Nanobody mutants against an Aureivirga lipocalin family protein

An arginine on a strand of the target, a lipocalin family protein from Aureivirga, stood out at this site: its long, charged side chain lay beside a largely hydrophobic patch and met several residues of the starting nanobody. All structures and outcomes here came from prediction, and none was tested by experiment.

Target sequence: MKNLFKLLVLIILFTGCSSDDDSNEILDTPPPFSIINTWVVDSQVDGGEEIALNDCNSKYSMEVRGDNTCTVNRYLKNGEGDCINYTSELKWKQNNDGQFHFESDDGYFHAEGILIEDVLFVILFYENEFRRYKMVLN

Starting nanobody: EVQLVESGGGLVQAGESLRLSCAASGSFLYIFRMGWYRQPPGKQREGVAAININGSINYAESVKGRFAISKANAKNTVYLQMNSLRPEDTAVYYCKVEDFIGSYWGQGTQVTVSS

Numbering is sequential along each chain, without an antibody scheme. That arginine, target R132, formed a salt bridge with binder E98 and hydrogen bonds with D99, G102 and S103, all in CDR3. The same loop laid F100 on the hydrophobic patch, while CDR1 covered target I114, I116, F125 and F130. Each mutant was compared with the parent sequence, meaning the best design up to that point.

1. F32T/F100I weakened predicted binding. Binder F32, in CDR1, had rested on target I123, F125, F130 and R132, while F100 had covered E112 to I114 and F121 to I123. The mutant could not be placed reliably. Smaller, branched side chains probably could not cover the same broad surface, though either mutation might have been responsible.

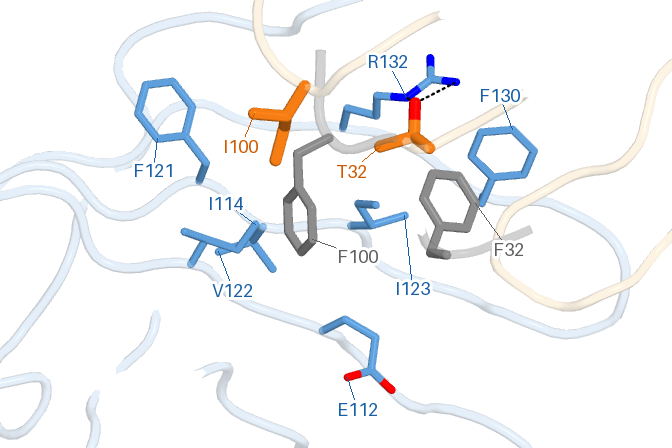
F32T/F100I near target I114, F121, I123 and F130, with old side chains gray, new ones orange and target residues blue. Only one of the repeated predictions is pictured each time, with dashes for its possible hydrogen bonds; the description keeps to bonds found in a majority of the models.

2. L29Q/R33Y, both in CDR1, was expected to hurt. Binder L29 had leaned on target I114 and I116, and R33 on F130. No dependable binding position emerged. A polar glutamine plausibly suited the two isoleucines less well than leucine, but the tyrosine's effect could not be separated out.

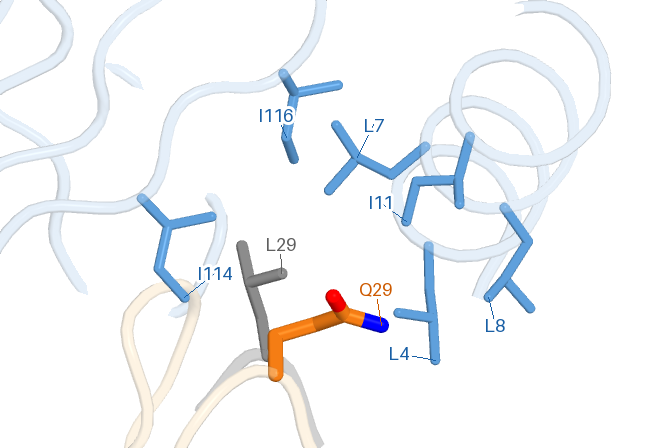
L29Q, overlaid on the parent's pose, near target I114 and I116.

3. With N54S/F100W, predicted binding was weaker. Binder N54, in CDR2, had no consistent partner, whereas F100 sat at the center of the interface. The mutant's placement was uncertain, so it could only be inferred that tryptophan's double ring fitted poorly between target I114 and I123.

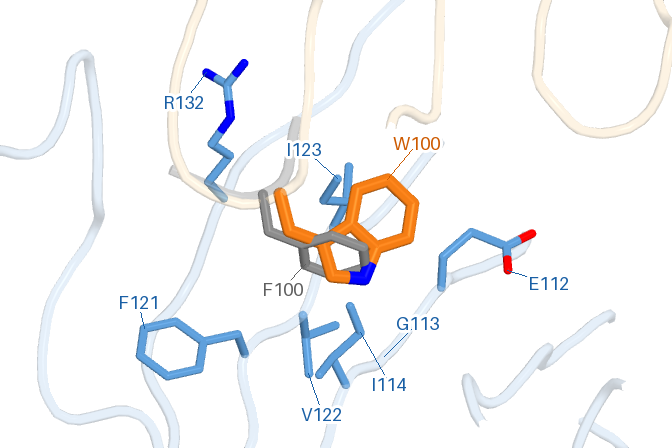
F100W, overlaid on the parent's pose, near target I114, F121 and I123.

4. F100W/I101Y also lowered predicted binding. Binder I101 had touched target V45 and F121, with its backbone hydrogen-bonded to the loop at G47 and G48. Again no clear arrangement was found. Two failures sharing F100W cast suspicion on tryptophan, although a bulky tyrosine could also have crowded that loop.

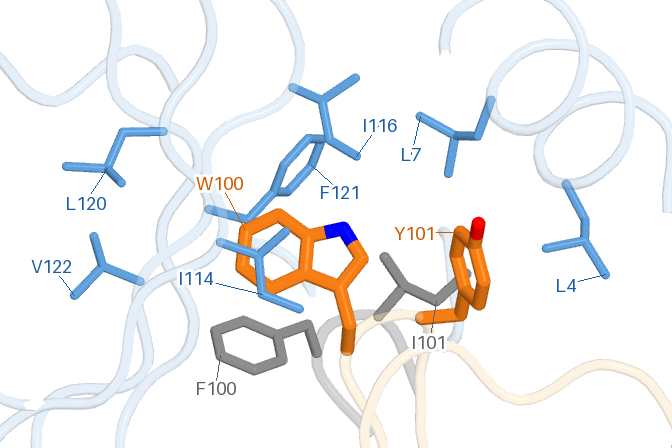
F100W/I101Y, overlaid on the parent's pose, with target I114, I116, F121 and V122.

5. N54G/F100Y strengthened predicted binding, and the mutant became the parent sequence. Binder Y100 kept all of phenylalanine's packing, extended it to target Q99, and hydrogen-bonded to Q99 and the backbone of G113. Its hydroxyl thus found polar partners at the edge of a greasy patch. That was the likelier source of the gain, although G54, with no consistent contact, might have altered CDR2's shape.

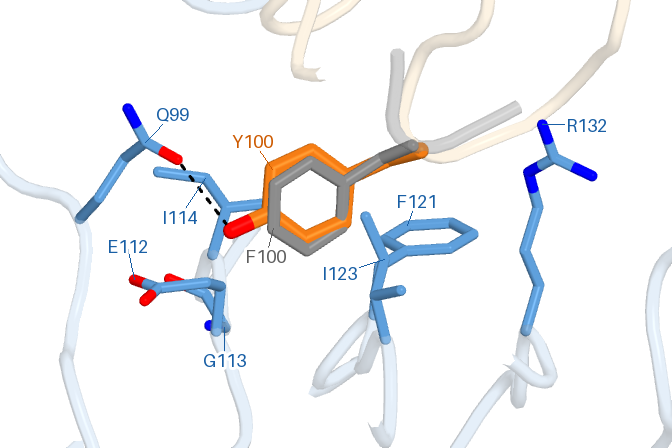
F100Y near target Q99, G113, I114 and I123.

6. Predicted binding fell sharply with F32M/G102Y. Binder F32 had been lying against target I123, F125 and F130, and the backbone of G102 had bonded to R132. The mutant had no trustworthy pose. Flexible methionine may have replaced a flat ring poorly, or tyrosine may have been awkward in this part of CDR3.

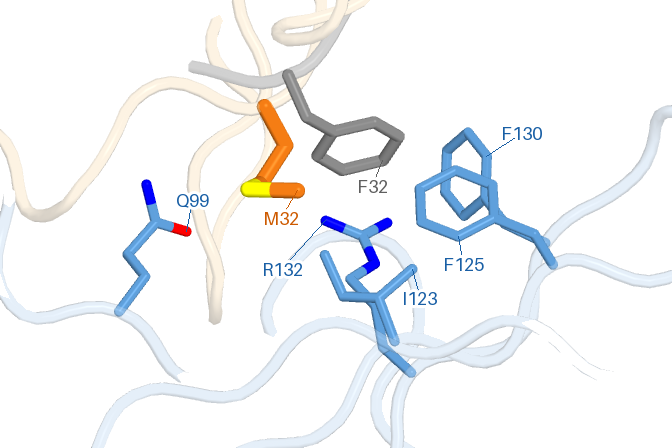
F32M near target I123, F125 and F130.

7. S27D/D99Q was expected to hurt badly. Binder S27, in CDR1, had no lasting contact, and D99 had reached target R132 through its backbone, which glutamine could in principle also do. Yet the mutant could not be positioned with confidence. The contacts did not explain this; the aspartate at 99 may have helped shape CDR3.

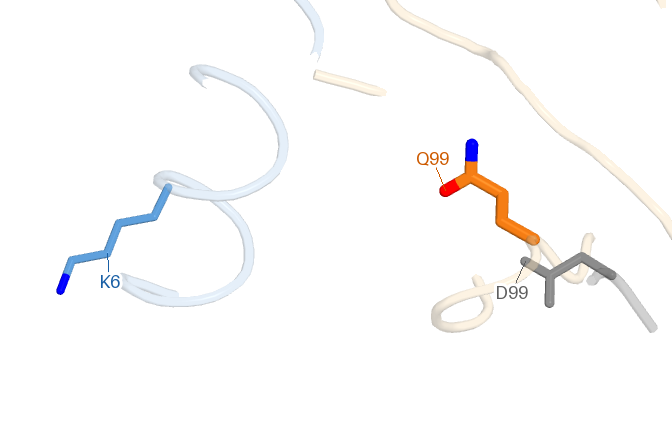
D99Q with target K6.

8. L29F/I53S was expected to help, and both mutations were carried forward. In CDR1, binder F29 traded leucine's contact with target I116 for one with the aromatic F121. In CDR2, S53 hydrogen-bonded to target Q99, where isoleucine had found no regular partner. The backbone of binder I31 also bonded to Q99, and Y30 moved its packing from Q99 to I116. These gains apparently outweighed losing the E98 salt bridge and I101's contact with target F121.

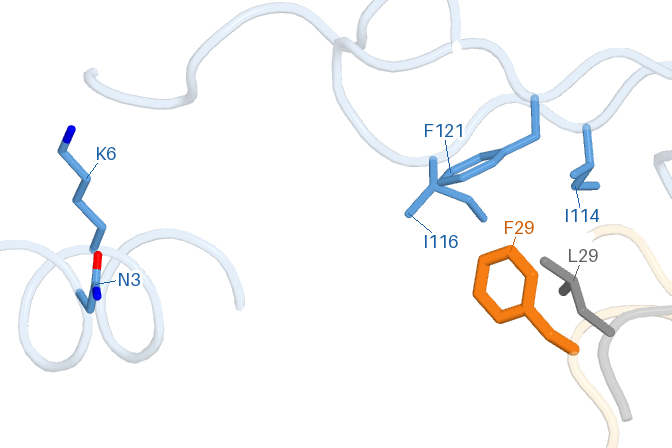
L29F near target I114, I116 and F121.

9. F28T/Y30V, both in CDR1, gave weaker predicted binding. Binder V30 touched target Q99 and I114, where tyrosine had touched I114 and I116, and F29 picked up I116. Position 28 had no stable contact before or after. This modest reshuffling did not explain the decline; binder F28 may have supported the loop from within.

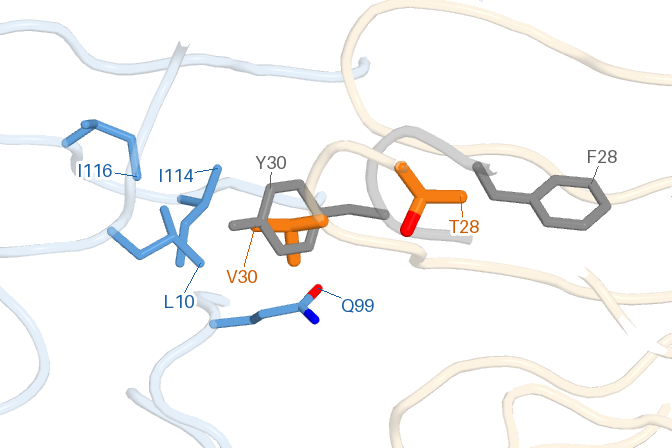
F28T/Y30V with target Q99, I114 and I116.

10. R33G/Y100F reduced predicted binding. Binder F100 retained most of tyrosine's packing but, lacking the hydroxyl, lost the bonds to target Q99 and G113. Glycine at 33 gave up the contact with F130. The nanobody shifted: its F32 left target F130 for E112, and its E98 regained the salt bridge to R132. That bridge evidently could not offset the combined losses.

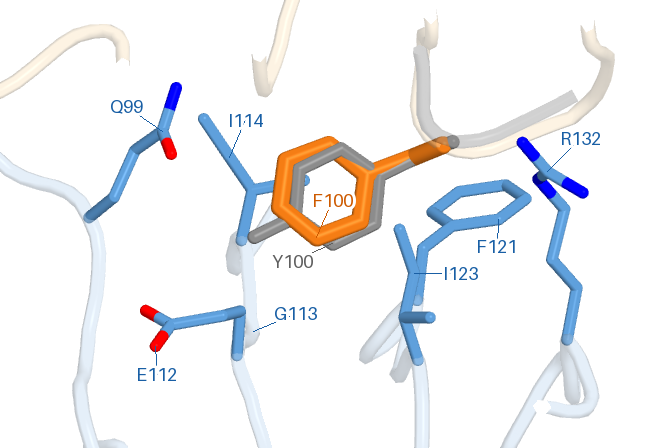
Y100F near target Q99, G113, I114 and I123.

11. Y30W/G102L left predicted binding about the same, so the parent sequence was kept. Binder W30 added target Q99 to its contacts with I114 and I116. L102 preserved the backbone bond to R132 and lay against G47 and G48, while I101 recovered target F121. Both positions seemed to have room for larger side chains, but the extra contact brought no net benefit.

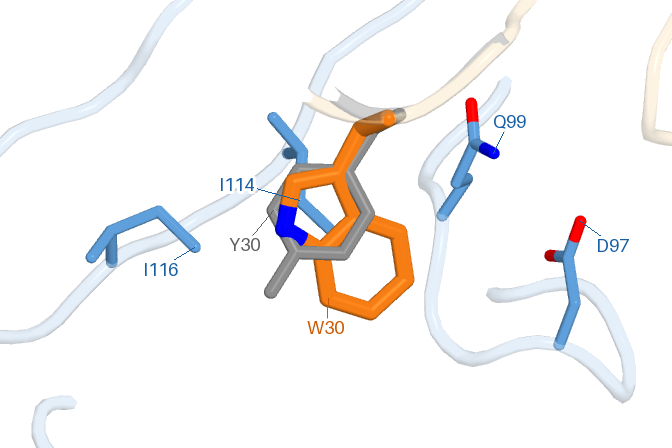
Y30W near target D97, Q99, I114 and I116.

12. For Y100F/S103D, predicted binding was much weaker. Binder Y100 had hydrogen-bonded to target Q99 and G113, and S103, in CDR3, to R132. No convincing pose remained. Aspartate might seem a natural partner for arginine, but it did not rescue the missing hydroxyl, and it may have added strain beside the binder's acidic E98 and D99.

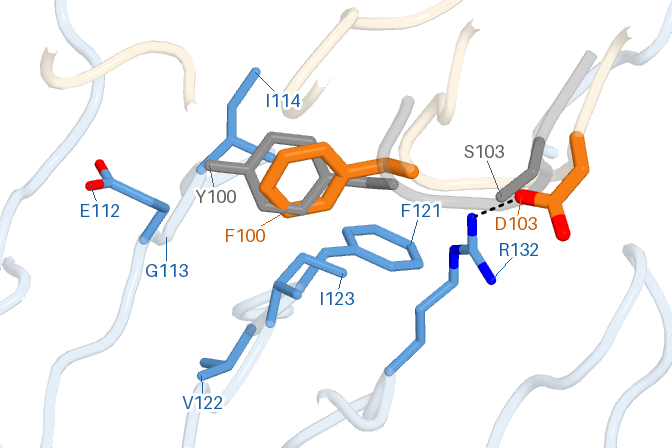
Y100F/S103D near target G113, I114, I123 and R132.

13. Y30F/G54D was expected to hurt. Binder F30 packed on target I114 and I116 just as tyrosine had. G54 had only grazed target N95, and aspartate found no firm partner. The visible loss lay elsewhere, as binder I31 and S53 both released target Q99. Aspartate may have disturbed CDR2 or been repelled by target D97, though Y30F could have contributed.

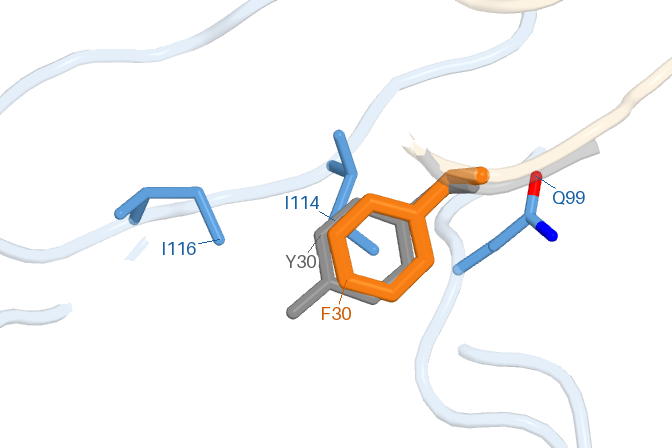
Y30F near target Q99, I114 and I116.

14. S53H/E98Y caused a large drop in predicted binding. Binder S53 had hydrogen-bonded to target Q99, and E98 had rested on F130. The mutant's position could not be established. Histidine may have been too bulky for serine's niche, and tyrosine removed a negative charge near target R132.

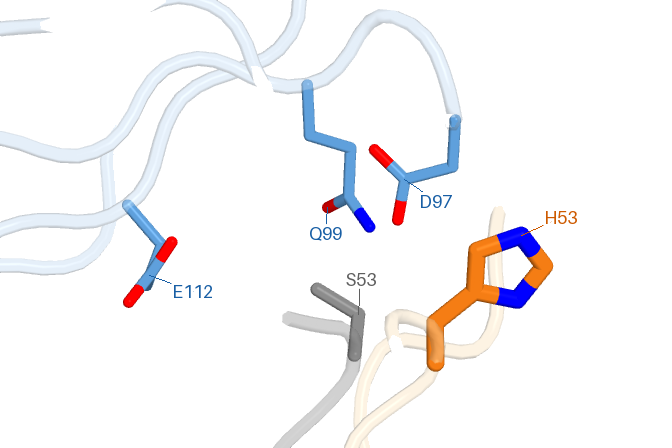
S53H near target D97, Q99 and E112.

15. Y30R/Y100F made predicted binding far weaker, and no reliable pose was found. Arginine brought a charge to where binder Y30 had lain on target I114 and I116, while phenylalanine again removed the hydroxyl facing Q99 and G113. All three mutants carrying Y100F had fared worse, which pointed to the hydroxyl, although each included a second mutation.

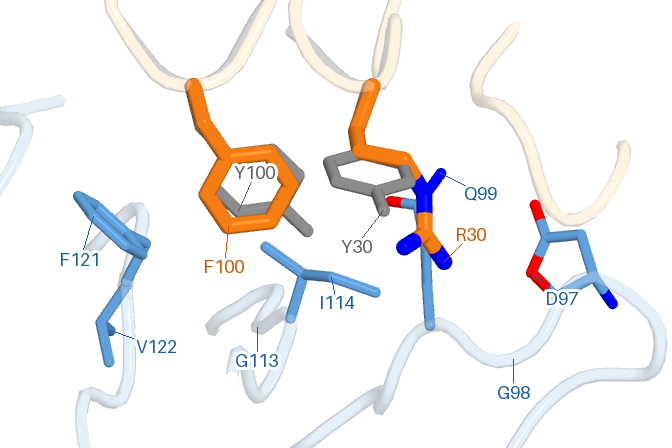
Y30R/Y100F, overlaid on the parent's pose, near target Q99, G113 and I114.

16. With Y30V/G102S, predicted binding was stronger, and this became the parent sequence. Binder V30 touched target Q99 and I114 and gave up I116. S102 kept the backbone bond to R132, and neighboring I101 gained packing on target G48 and F121. Since Y30V had also appeared in the unfavorable mutant 9, its partner mattered: F28T may have been costly there, or serine may have steadied CDR3 here.

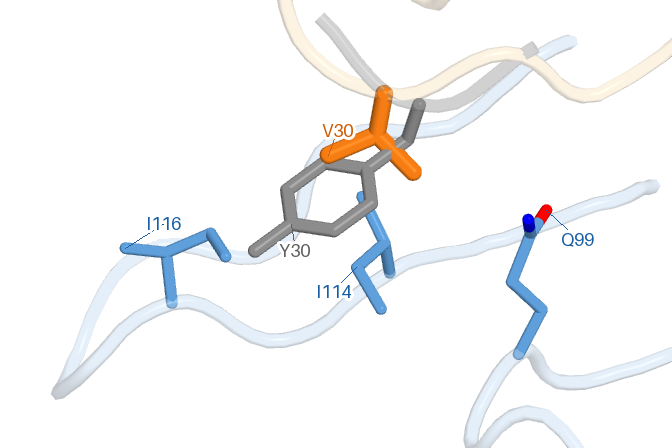
Y30V near target Q99, I114 and I116.

17. E98R/I101V was expected to hurt severely. Binder E98 had lain on target F130, and I101 had touched V45, G48 and F121, with a backbone bond to G48. The mutant could not be placed with any certainty. Reversing the charge near target R132 probably introduced repulsion, and the shorter valine may have loosened the packing.

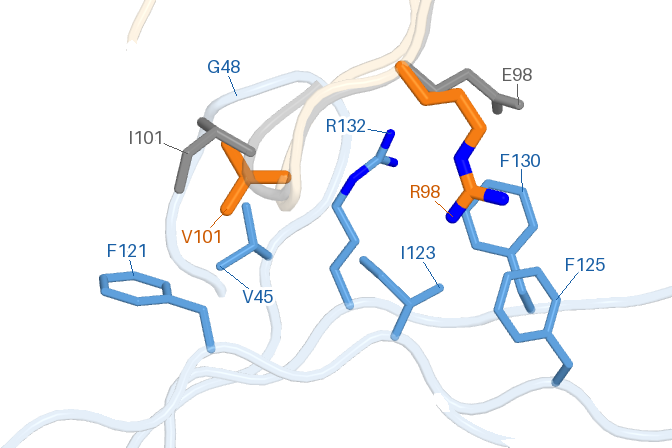
E98R/I101V, overlaid on the parent's pose, near target V45, F121, F130 and R132.

The best design was mutant 16, which differed from the start by L29F/Y30V/I53S/N54G/F100Y/G102S. Its predicted binding was far stronger, though the modelled interface was only moderately certain.

Final nanobody: EVQLVESGGGLVQAGESLRLSCAASGSFFVIFRMGWYRQPPGKQREGVAAINSGGSINYAESVKGRFAISKANAKNTVYLQMNSLRPEDTAVYYCKVEDYISSYWGQGTQVTVSS

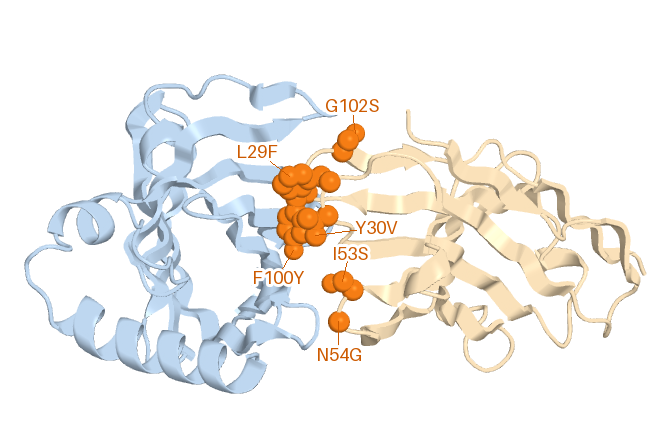
The final complex, with the target pale blue, the binder pale orange and side chains that differ from the start as orange spheres.

Overall, the predictions favored a binder that covered the hydrophobic strands and hydrogen-bonded at their edges. Tyrosine at binder position 100 did both, lying across target I114, F121 and I123 while reaching Q99 and G113. Around it, the favored design had phenylalanines at 29 and 32 against target F121, I123 and F125, an uncharged, hydrophobic side chain at 30 against I114, and isoleucine at 101 against V45, G48 and F121.

On the polar edges, the predictions favored a small hydroxyl side chain at binder 53, which finally bonded to target D97 and Q99, next to glycine at 54. Target R132 was held by the backbones of binder D99 and S102 and by S103, without a salt bridge, while E98 rested on target F130.

Because mutations came in pairs, the cautions remained tentative. The predictions disfavored mutants that replaced Y100 or F32, put tryptophan at 100, enlarged S53, removed the acids at 98 or 99, or introduced charge at 30, 54 or 103.